The target, phosphoenolpyruvate guanylyltransferase from Rubrobacter xylanophilus: MSVFAVVPVKELRGAKSRLGAVLDPVGRAGLTLHMLRRVVPALRGAGLRRVLVVSPDPAVLEEARLLGAAGLRQEGFGLNAALEEGRRRALEEGAGALLALPADLPLIEPADVAALLEVAGEGPCAVISPDDARSGTNALLLRPPGALPFSFGPGSFGVHLQAALRRGVRVRVCERPNVAFDLDSPEDLARLEASGGVQYRPRRA

The starting binder, a nanobody of 115 residues: QLQLVESGGGLVQAGGSMRLSCAASRNINNYVMGWHRQAPGKQRELVAKILLQYTAYADSVKGRFTISRDNTKNTVYLQMNSLKVEDTAVYYCAAESTQTWNDYWGQGTQVTVSS

Folding the sequences together gives this model.
């Protein structure tokens, strides 16, 4: 059964706005593309042949194609709209399962994606991977692709869990450190730099 | 192996209340805990389920039944209010692992609602 990965990415100009205190717009765009260059290879390295990057930004779509993913121009507004548009395309292409994975996971590796796939197994389920605080959702694997509505955002770990319980969808929870760490704030960037990950020096105005 | 032991069943008049308990042999944080019931001659049906603080209910019991948990006692409860004769069934506690494909069931406890 084929698993499609859907990776939503914001327009680069508006990306990572919460990092504006430590990074200028060029730095934020560069960081966003850097993370995409980590996420797409991690998905492909885990054996996913169908990776769909969904974005309103042509530069993001071109980068996706250079990385061996397909690009889909986003028409609707926001993260969940991108995921729904990607789901629609994946279903049109015969997806049996869908992995929704935002691009802001700078530490993700093929082994982490493989773990998500292993936990999912072959049966109907929702595999939910929270952030460190168990507040948001950093990965969501659905078999079948329509098993749950997308409600990514603050508190989404609980919203996705609640939806699965209400719909009778088998719930799986997969917590891996590299999936739980998303880069959103200056504190996150400092933590990443301290661990020997992405090295970036702030450009101030 | 997770073991589940139900208690609290019995006979109750329509309109009355009853609380069922399900004691688990291990911590329940990694399990979707649930109550199912089977009336004579009918298929087993979901009544309520809980994972962490998140709950879901069958339409037939919504507003009358409340599932809850006490993690320090590894125990899940079903508070049943405004009981109807139609609620008469054997009630089973179930656990679905969020980490494996293993499911566990209790032995069941009888609830009989008389008019």
């Amino acid at each position: 059964m084929s698993v499609f990965a859907v990776v939503p990415v914001k327009e680069l100009r508006g990306a990572k706005s919460r990092l504006g205190a430590v990074l200028d717009p060029v730095g934020r765009a560069g960081l966003t593309l850097h993370m995409l260059r980590r996420v797409v290879p991690a998905l492909r390295g885990a054996g996913l042949r169908r990776v769909l990057v969904v974005s309103p930004d042509p530069a993001v779509l071109e980068e996706a194609r250079l990385l061996g993913a397909a690009g889909l121009r986003q028409e609707g507004f926001g993260l969940n709209a991108a995921l729904e548009e990607g789901r629609r395309r994946a279903l049109e292409e015969g997806a049996g399962a869908l992995l929704a994975l935002p691009a802001d996971l700078p530490l993700i590796e093929p082994a982490d994606v493989a773990a998500l796939l292993e936990v999912a197994g072959e049966g109907p389920c929702a595999v939910i991977s929270p952030d460190d605080a168990r507040s948001g959702t950093n990965a969501l694997l659905l078999r079948p692709p329509g098993a749950l509505p997308f409600s990514f955002g603050p508190g989404s770990f609980g919203v996705h869990l609640q939806a699965a319980l209400r719909r009778g969808v088998r719930v799986r929870v997969c917590e891996r450190p590299n999936v739980a760490f998303d880069l959103d704030s200056p504190e996150d960037l400092a933590r990443l730099e301290a661990s020997g990950g992405v090295q970036y020096r702030p450009r101030r105005a | 192996q997770l073991q589940l032991v139900e208690s609290g069943g019995g006979l109750v008049q329509a309109g009355g209340s009853m609380r069922l308990s399900c004691a688990a042999s291990r911590n329940i944080n990694n399990y979707v805990m649930g109550w199912h019931r089977q009336a004579p001659g009918k298929q087993r049906e979901l009544v309520a389920k809980i994972l962490l603080q998140y709950t879901a209910y069958a339409d037939s019991v919504k507003g009358r039944f409340t599932i809850s948990r006490d993690n320090t006692k590894n125990t899940v409860y079903l508070q049943m209010n405004s009981l109807k004769v139609e609620d008469t069934a054997v009630y089973y506690c179930a656990a679905e692992s969020t980490q494996t494909w293993n499911d566990y069931w209790g032995q069941g406890t009888q609830v009989t609602v008389s008019s």

The site spanned a target helix carrying Gly158, Leu161, Gln162, Leu165 and Arg166, and the loop and strand that followed, from Arg170 to Val173. The nanobody's second binding loop, CDR2, lay against the helix along with Val32 of CDR1, while CDR3 ran beside the strand. Residues are numbered sequentially along each chain. All structures here were computed, so every effect on binding is a prediction rather than a measurement.

The first variant had glutamate in place of Leu52 in CDR2 and serine in place of Thr100 in CDR3, and it was predicted to be advantageous. Leu52 had only grazed the target's Arg134, Phe157 and Leu161, whereas the negatively charged glutamate formed a salt bridge with Arg134. Ser100 kept the hydrogen bonds that threonine had made through its backbone to the target's Arg170 and Arg172, although the binder's Thr98 and Gln99 lost theirs to Arg172. The new charge pair seemed the likeliest source of the gain, but neither change was tested alone. Both were carried forward.

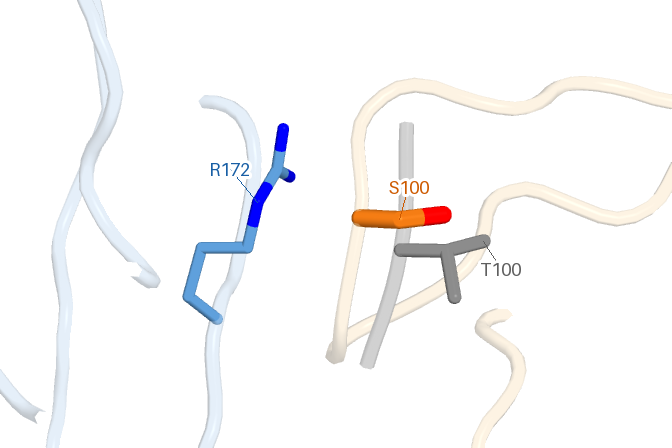
Serine in place of Thr100 beside target Arg172, with the old side chain gray, the new one orange and target residues blue. The close-ups each come from a single predicted structure, whose polar contacts are dashed; the description keeps to bonds found in a majority of the models.

Valine in place of Leu51, together with tryptophan in place of Ser97, was predicted to be severely damaging. Leu51 had rested against Leu161 on the target helix, and the backbone of Ser97 had bonded to the target's Arg170 and Arg172. The variant could not be placed reliably on the target. Valine may have fallen short of the helix, or the large tryptophan ring may have crowded CDR3.

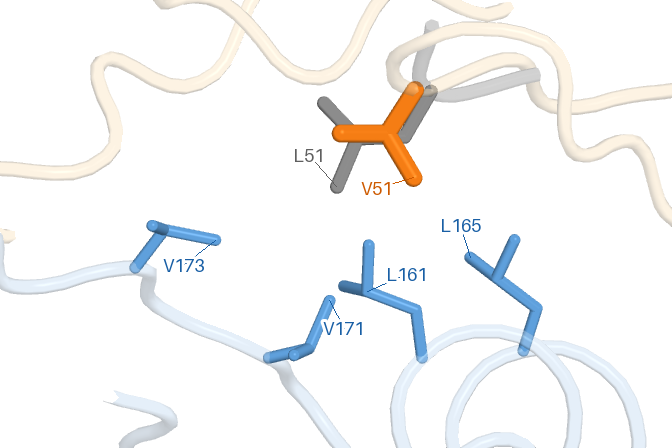
Valine in place of Leu51, with target Leu161, Leu165, Val171 and Val173.

With histidine in place of Tyr54 and isoleucine in place of Thr98, predicted binding stayed about the same: the pair was tolerated but not adopted. Histidine preserved a ring against the target's Gly158 and Leu161 and added a hydrogen bond to Gln162. Isoleucine, which branches near the backbone as threonine does, kept both the packing and the main-chain bond with target Val173 but no longer leaned on Arg172. The binder's Gln99 also lost its bond to Val173. Gains and losses may have cancelled.

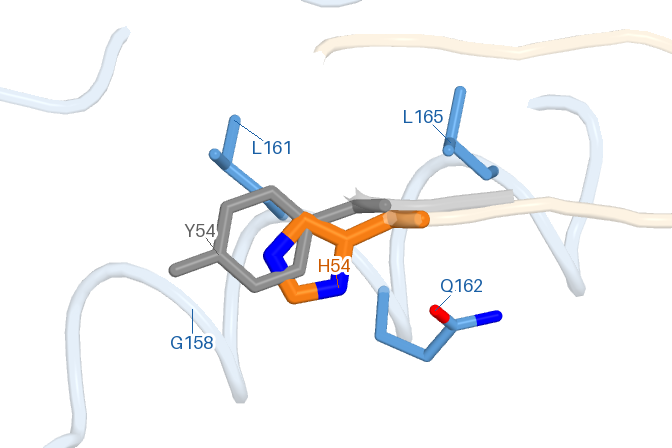
Histidine in place of Tyr54, with target Gly158, Leu161, Gln162 and Leu165.

At the same positions, threonine in place of Tyr54 and leucine in place of Thr98 were predicted to be highly damaging. No dependable model of the complex emerged. Threonine removed the ring that had covered the target's Gly158 and Leu161, while leucine moved the side-chain branch outward at the position facing target Val173. Either change of shape could have spoiled the fit.

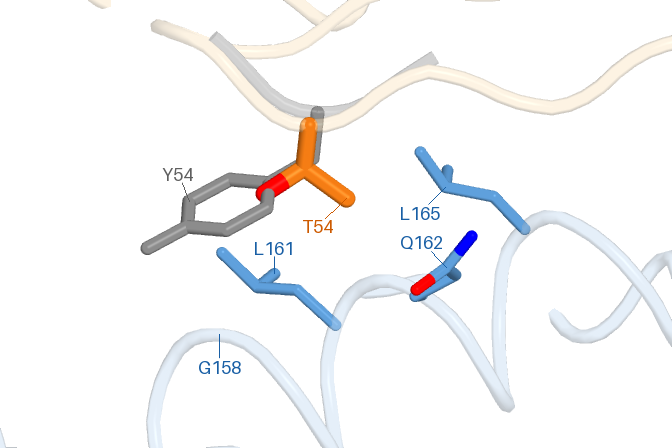
Threonine in place of Tyr54, with target Gly158, Leu161, Gln162 and Leu165.

Tyrosine in place of Ser100, on its own, was predicted to be slightly damaging. The backbone bonds to the target's Arg170 and Arg172 survived. The binder's neighboring Trp101 traded target Cys125 for Gly121, but the contacts offered no clear explanation for the small loss.

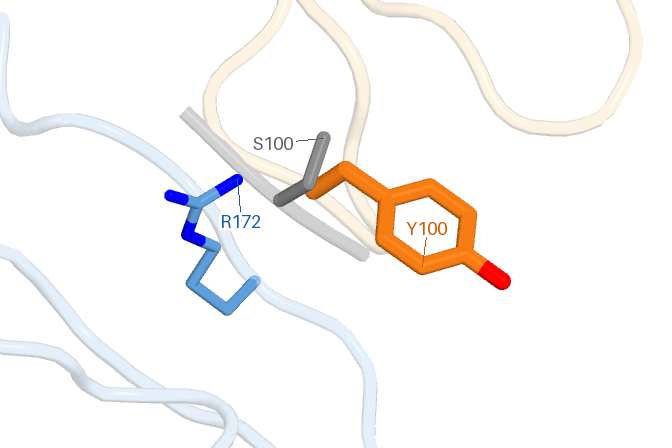
Tyrosine in place of Ser100, beside target Arg172.

When tyrosine in place of Gln99 accompanied tyrosine in place of Ser100, the combination was predicted to be severely damaging. The side chain of Gln99 had hydrogen-bonded to the backbone of target Val173, and the variant had no convincing bound arrangement. Since Tyr100 alone had cost little, the likely problem was an aromatic ring replacing the slender amide at 99, either by itself or next to a second ring.

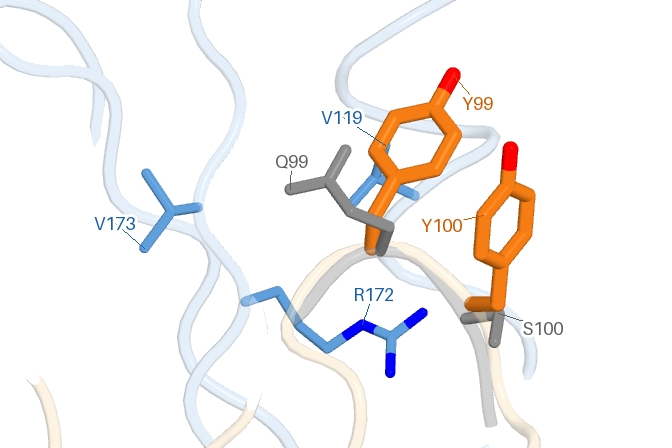
Tyrosines in place of Gln99 and Ser100, with target Val119, Arg172 and Val173.

Farther along CDR3, tyrosine in place of Trp101 and tryptophan in place of Asn102 were predicted to be very damaging. Trp101 had lain across the target's Gly123, Cys125, Arg170 and Arg172, while Asn102 had only brushed Arg170. The new pose was too uncertain to interpret. Shrinking one ring while adding a large one beside it may have disturbed the loop's approach to the arginines.

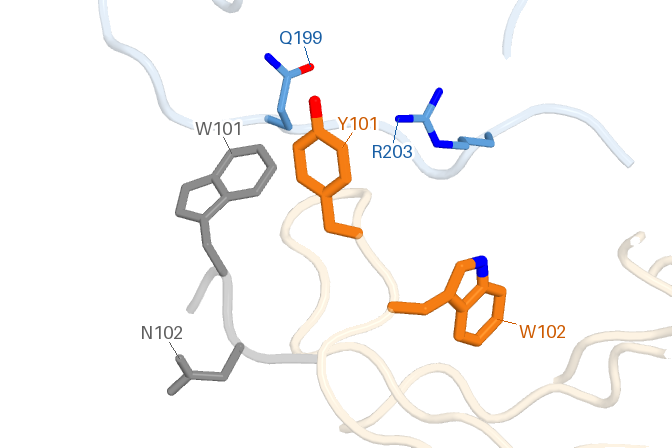
Tyrosine in place of Trp101 and tryptophan in place of Asn102, with the earlier binder overlaid on the new pose and target Gln199 and Arg203 shown.

Another variant put isoleucine in place of Val32 and tyrosine in place of Gln99, a pairing predicted to be strongly damaging. Val32 had touched Leu165 on the target helix, and Gln99 had bonded to the strand, but the altered binder found no trustworthy position. A second poor result with Tyr99 cast suspicion on that ring without clearing the larger side chain at 32.

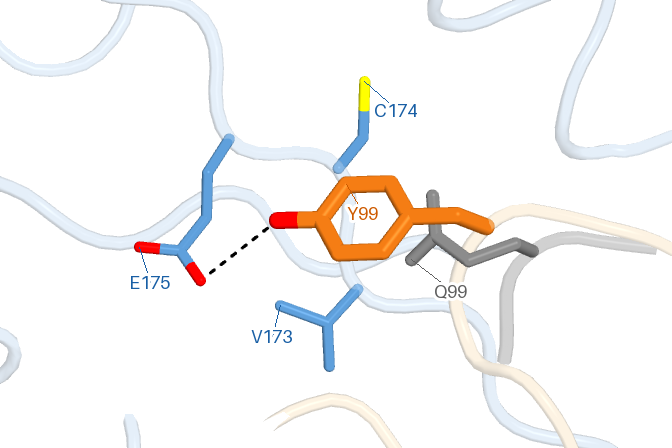
Tyrosine in place of Gln99, with target Val173, Cys174 and Glu175.

For leucine in place of Ser97 and aspartate in place of Ser100, the predicted effect was severely damaging. Both serines had offered their backbones to the target's Arg170 and Arg172, and without them the binder's placement was unreliable. Aspartate might seem a natural partner for arginine, but either it or the bulkier leucine may have distorted the loop presenting those backbone atoms.

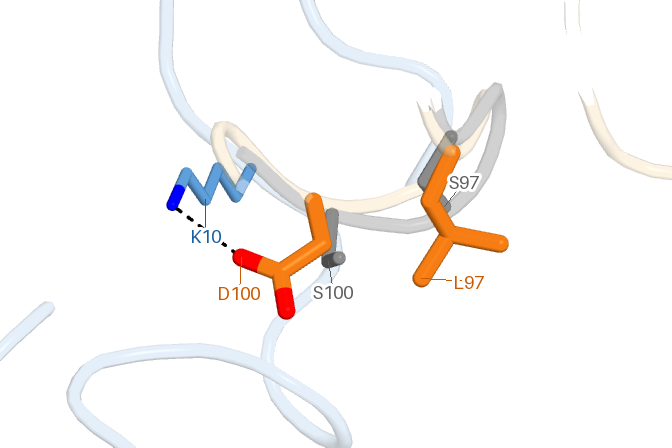
Leucine in place of Ser97 and aspartate in place of Ser100, with the earlier binder overlaid on the new pose and target Lys10 shown.

Valine in place of Ala56 and aspartate in place of Asn102 were predicted to be advantageous. In CDR2, valine met the same target residues as alanine, Leu165 and Arg166, with more nonpolar surface to offer. Asp102 made a backbone hydrogen bond to target Arg170, which asparagine had hardly reached, and brought a negative charge near it. The backbones of the binder's Thr98 and Gln99 also regained their bonds to target Arg172. Fuller packing, better charge matching or both could have helped, and this variant became the best design so far.

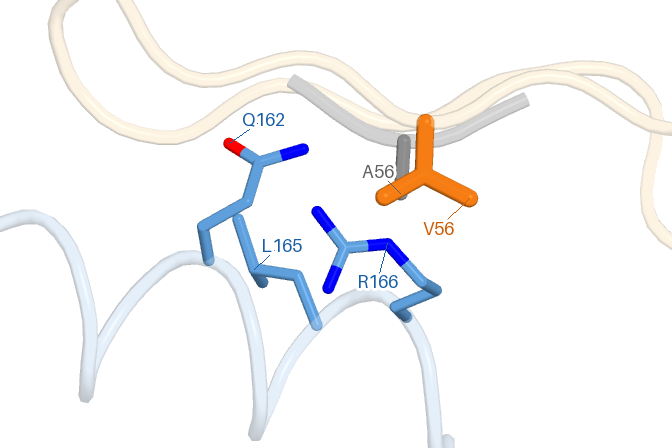
Valine in place of Ala56, with target Gln162, Leu165 and Arg166.

On that background, leucine in place of Thr98 was predicted to be highly damaging. Threonine had nestled against target Val173 while its backbone bonded to both Val173 and Arg172. With leucine, no credible complex remained. Since isoleucine had been tolerated in an earlier pair, branching next to the backbone probably mattered, perhaps because it favors the extended shape needed to pair with a strand.

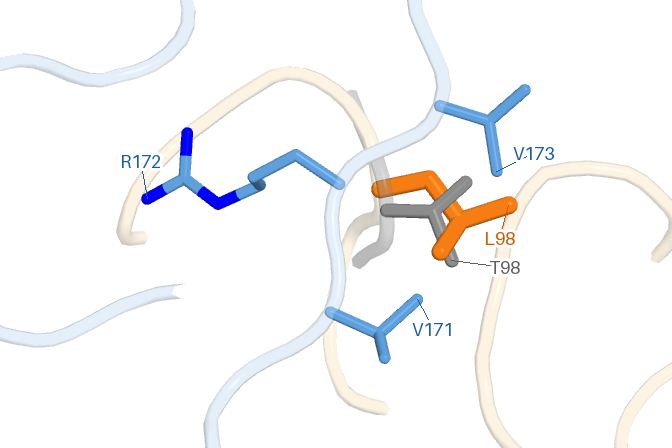
Leucine in place of Thr98, with target Val171, Arg172 and Val173.

Combining aspartate in place of Val56 with glycine in place of Thr98 was predicted to be very damaging, and it left the binding geometry in doubt. Aspartate put a charge where valine had met target Leu165 and Arg166, while glycine removed the side chain that had touched target Val173. A charge beside the oily leucine, a looser CDR3 or both could have been responsible.

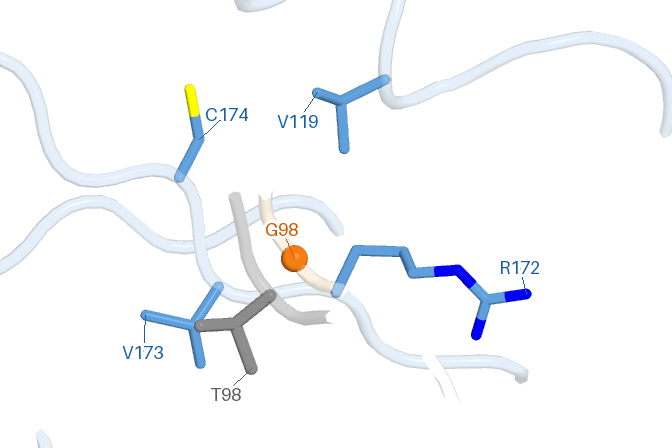
Glycine in place of Thr98, with the earlier binder overlaid on the new pose and target Val119, Arg172, Val173 and Cys174 shown.

Glutamate in place of Gln99 and glutamine in place of Trp101 were predicted to be tolerated, roughly matching the best design so far. Glu99 lost the bonds to target Arg172 and Val173 and only skimmed the latter. Gln101 exchanged tryptophan's packing against target Gly123, Cys125 and Arg170 for a hydrogen bond to Arg172. The pair was not kept, but it suggested that the large ring was dispensable.

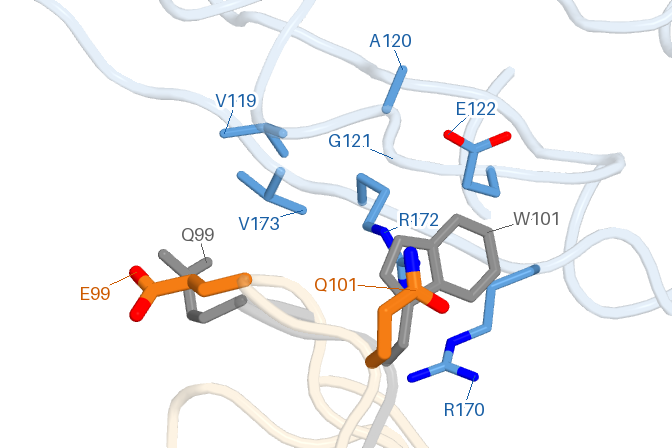
Glutamate in place of Gln99 and glutamine in place of Trp101, with target residues including Val119, Arg170, Arg172 and Val173.

Aspartate in place of Trp101 was predicted to be strongly advantageous. The ring's contacts with target Gly123, Cys125 and Arg170 gave way to a salt bridge with Arg172, while the binder's Thr98 and Gln99 lost their backbone bonds to that arginine. As the only change, aspartate earned the credit, probably because pairing with the positive charge was worth more than the lost contacts. It was carried forward.

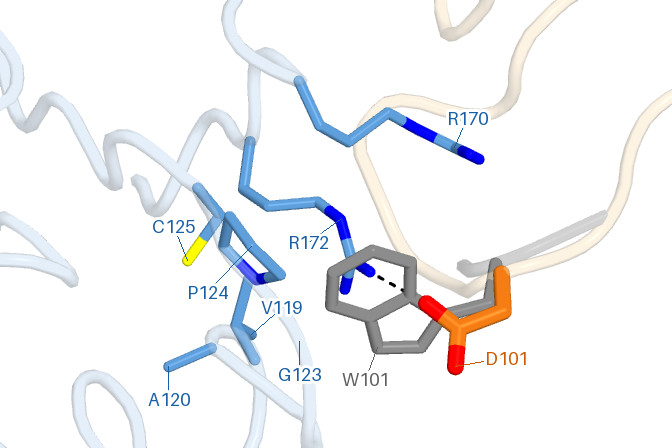
Aspartate in place of Trp101, with target residues including Gly123, Cys125, Arg170 and Arg172.

In CDR1, arginine in place of Asn30 was predicted to be tolerated, with essentially no effect. Neither side chain made a consistent contact with the target, which likely explained the indifference. Asparagine stayed.

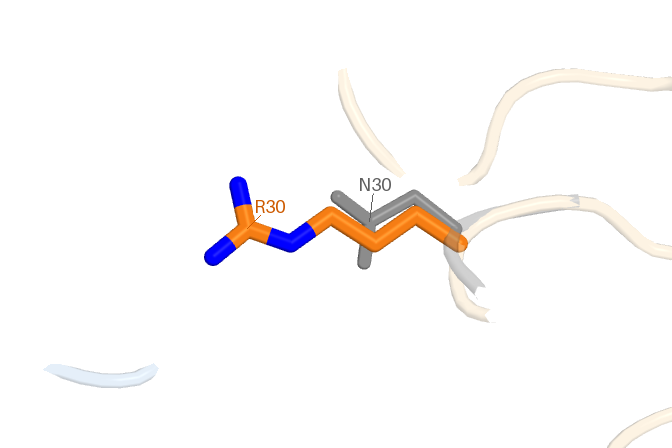
Arginine in place of Asn30, with no target residue near enough to draw.

Putting aspartate in place of Ser97 was predicted to be damaging. The backbone bond to target Arg170 persisted, so the contacts did not account for the loss. Aspartate gained no salt bridge here, and the earlier variants with tryptophan or leucine were also consistent with a preference for a small residue at this position.

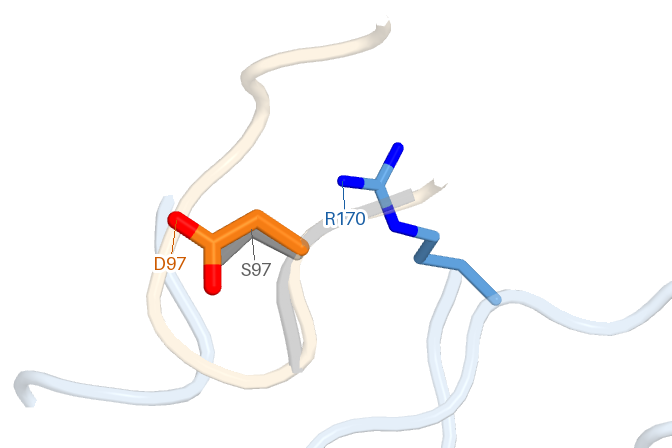
Aspartate in place of Ser97, beside target Arg170.

Glycine in place of Ser100, with tryptophan in place of Asp101, was predicted to be severely damaging. Glycine kept the backbone bond to target Arg170 and added one to Arg172, and tryptophan settled against target Gly123, Arg170 and Arg172. However, the salt bridge to Arg172 disappeared, as did the bond from the binder's Asp102 to Arg170. Undoing the favorable aspartate was the probable cause, though glycine may have contributed.

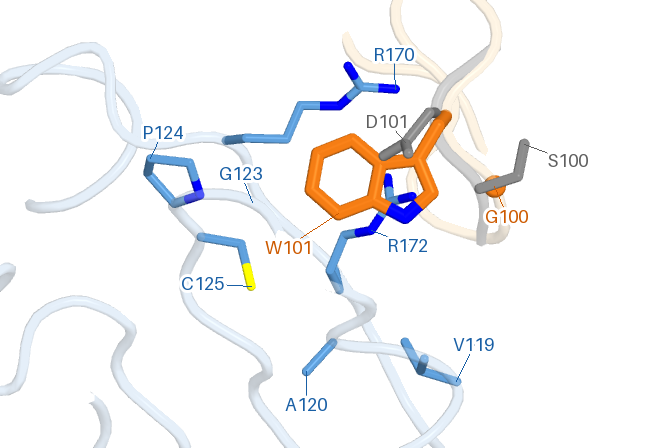
Glycine in place of Ser100 and tryptophan in place of Asp101, with target residues including Gly123, Cys125, Arg170 and Arg172.

The best design overall carried Glu52, Val56, Ser100, Asp101 and Asp102. Together these changes were predicted to be strongly advantageous over the start, and the interface was modeled with confidence.

The final sequence: QLQLVESGGGLVQAGGSMRLSCAASRNINNYVMGWHRQAPGKQRELVAKILEQYTVYADSVKGRFTISRDNTKNTVYLQMNSLKVEDTAVYYCAAESTQSDDDYWGQGTQVTVSS

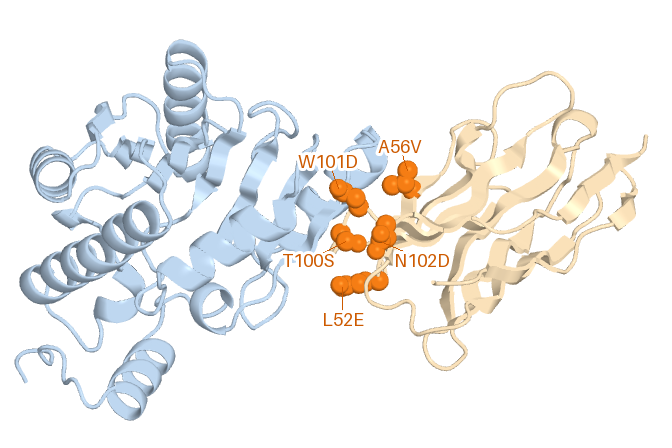
The whole final complex, with the target pale blue, the binder pale orange and side chains that differ from the start as orange spheres.

Against this target, the predictions favored acidic side chains placed to reach its arginines: the binder's Glu52 with Arg134, Asp103 with Arg170 and, best supported, Asp101 with Arg172. Along the target helix, they favored nonpolar packing from the binder's Val32, Leu51 and Val56, with a tyrosine or histidine ring at 54. Beside the target strand, they favored a CDR3 able to hydrogen-bond through its backbone, with small serines at 97 and 100, a side chain branched next to the backbone at 98, a slender polar one at 99 and aspartate at 102.

The clearest things to avoid were leucine at 98 and aspartate at 97, the latter showing that an acid near an arginine was not enough by itself. The predictions also disfavored a return to tryptophan at 101 and, on the weaker evidence of paired changes, bulky residues at 97, 99 or 102, glycine at 98 and aspartate at 56 or 100.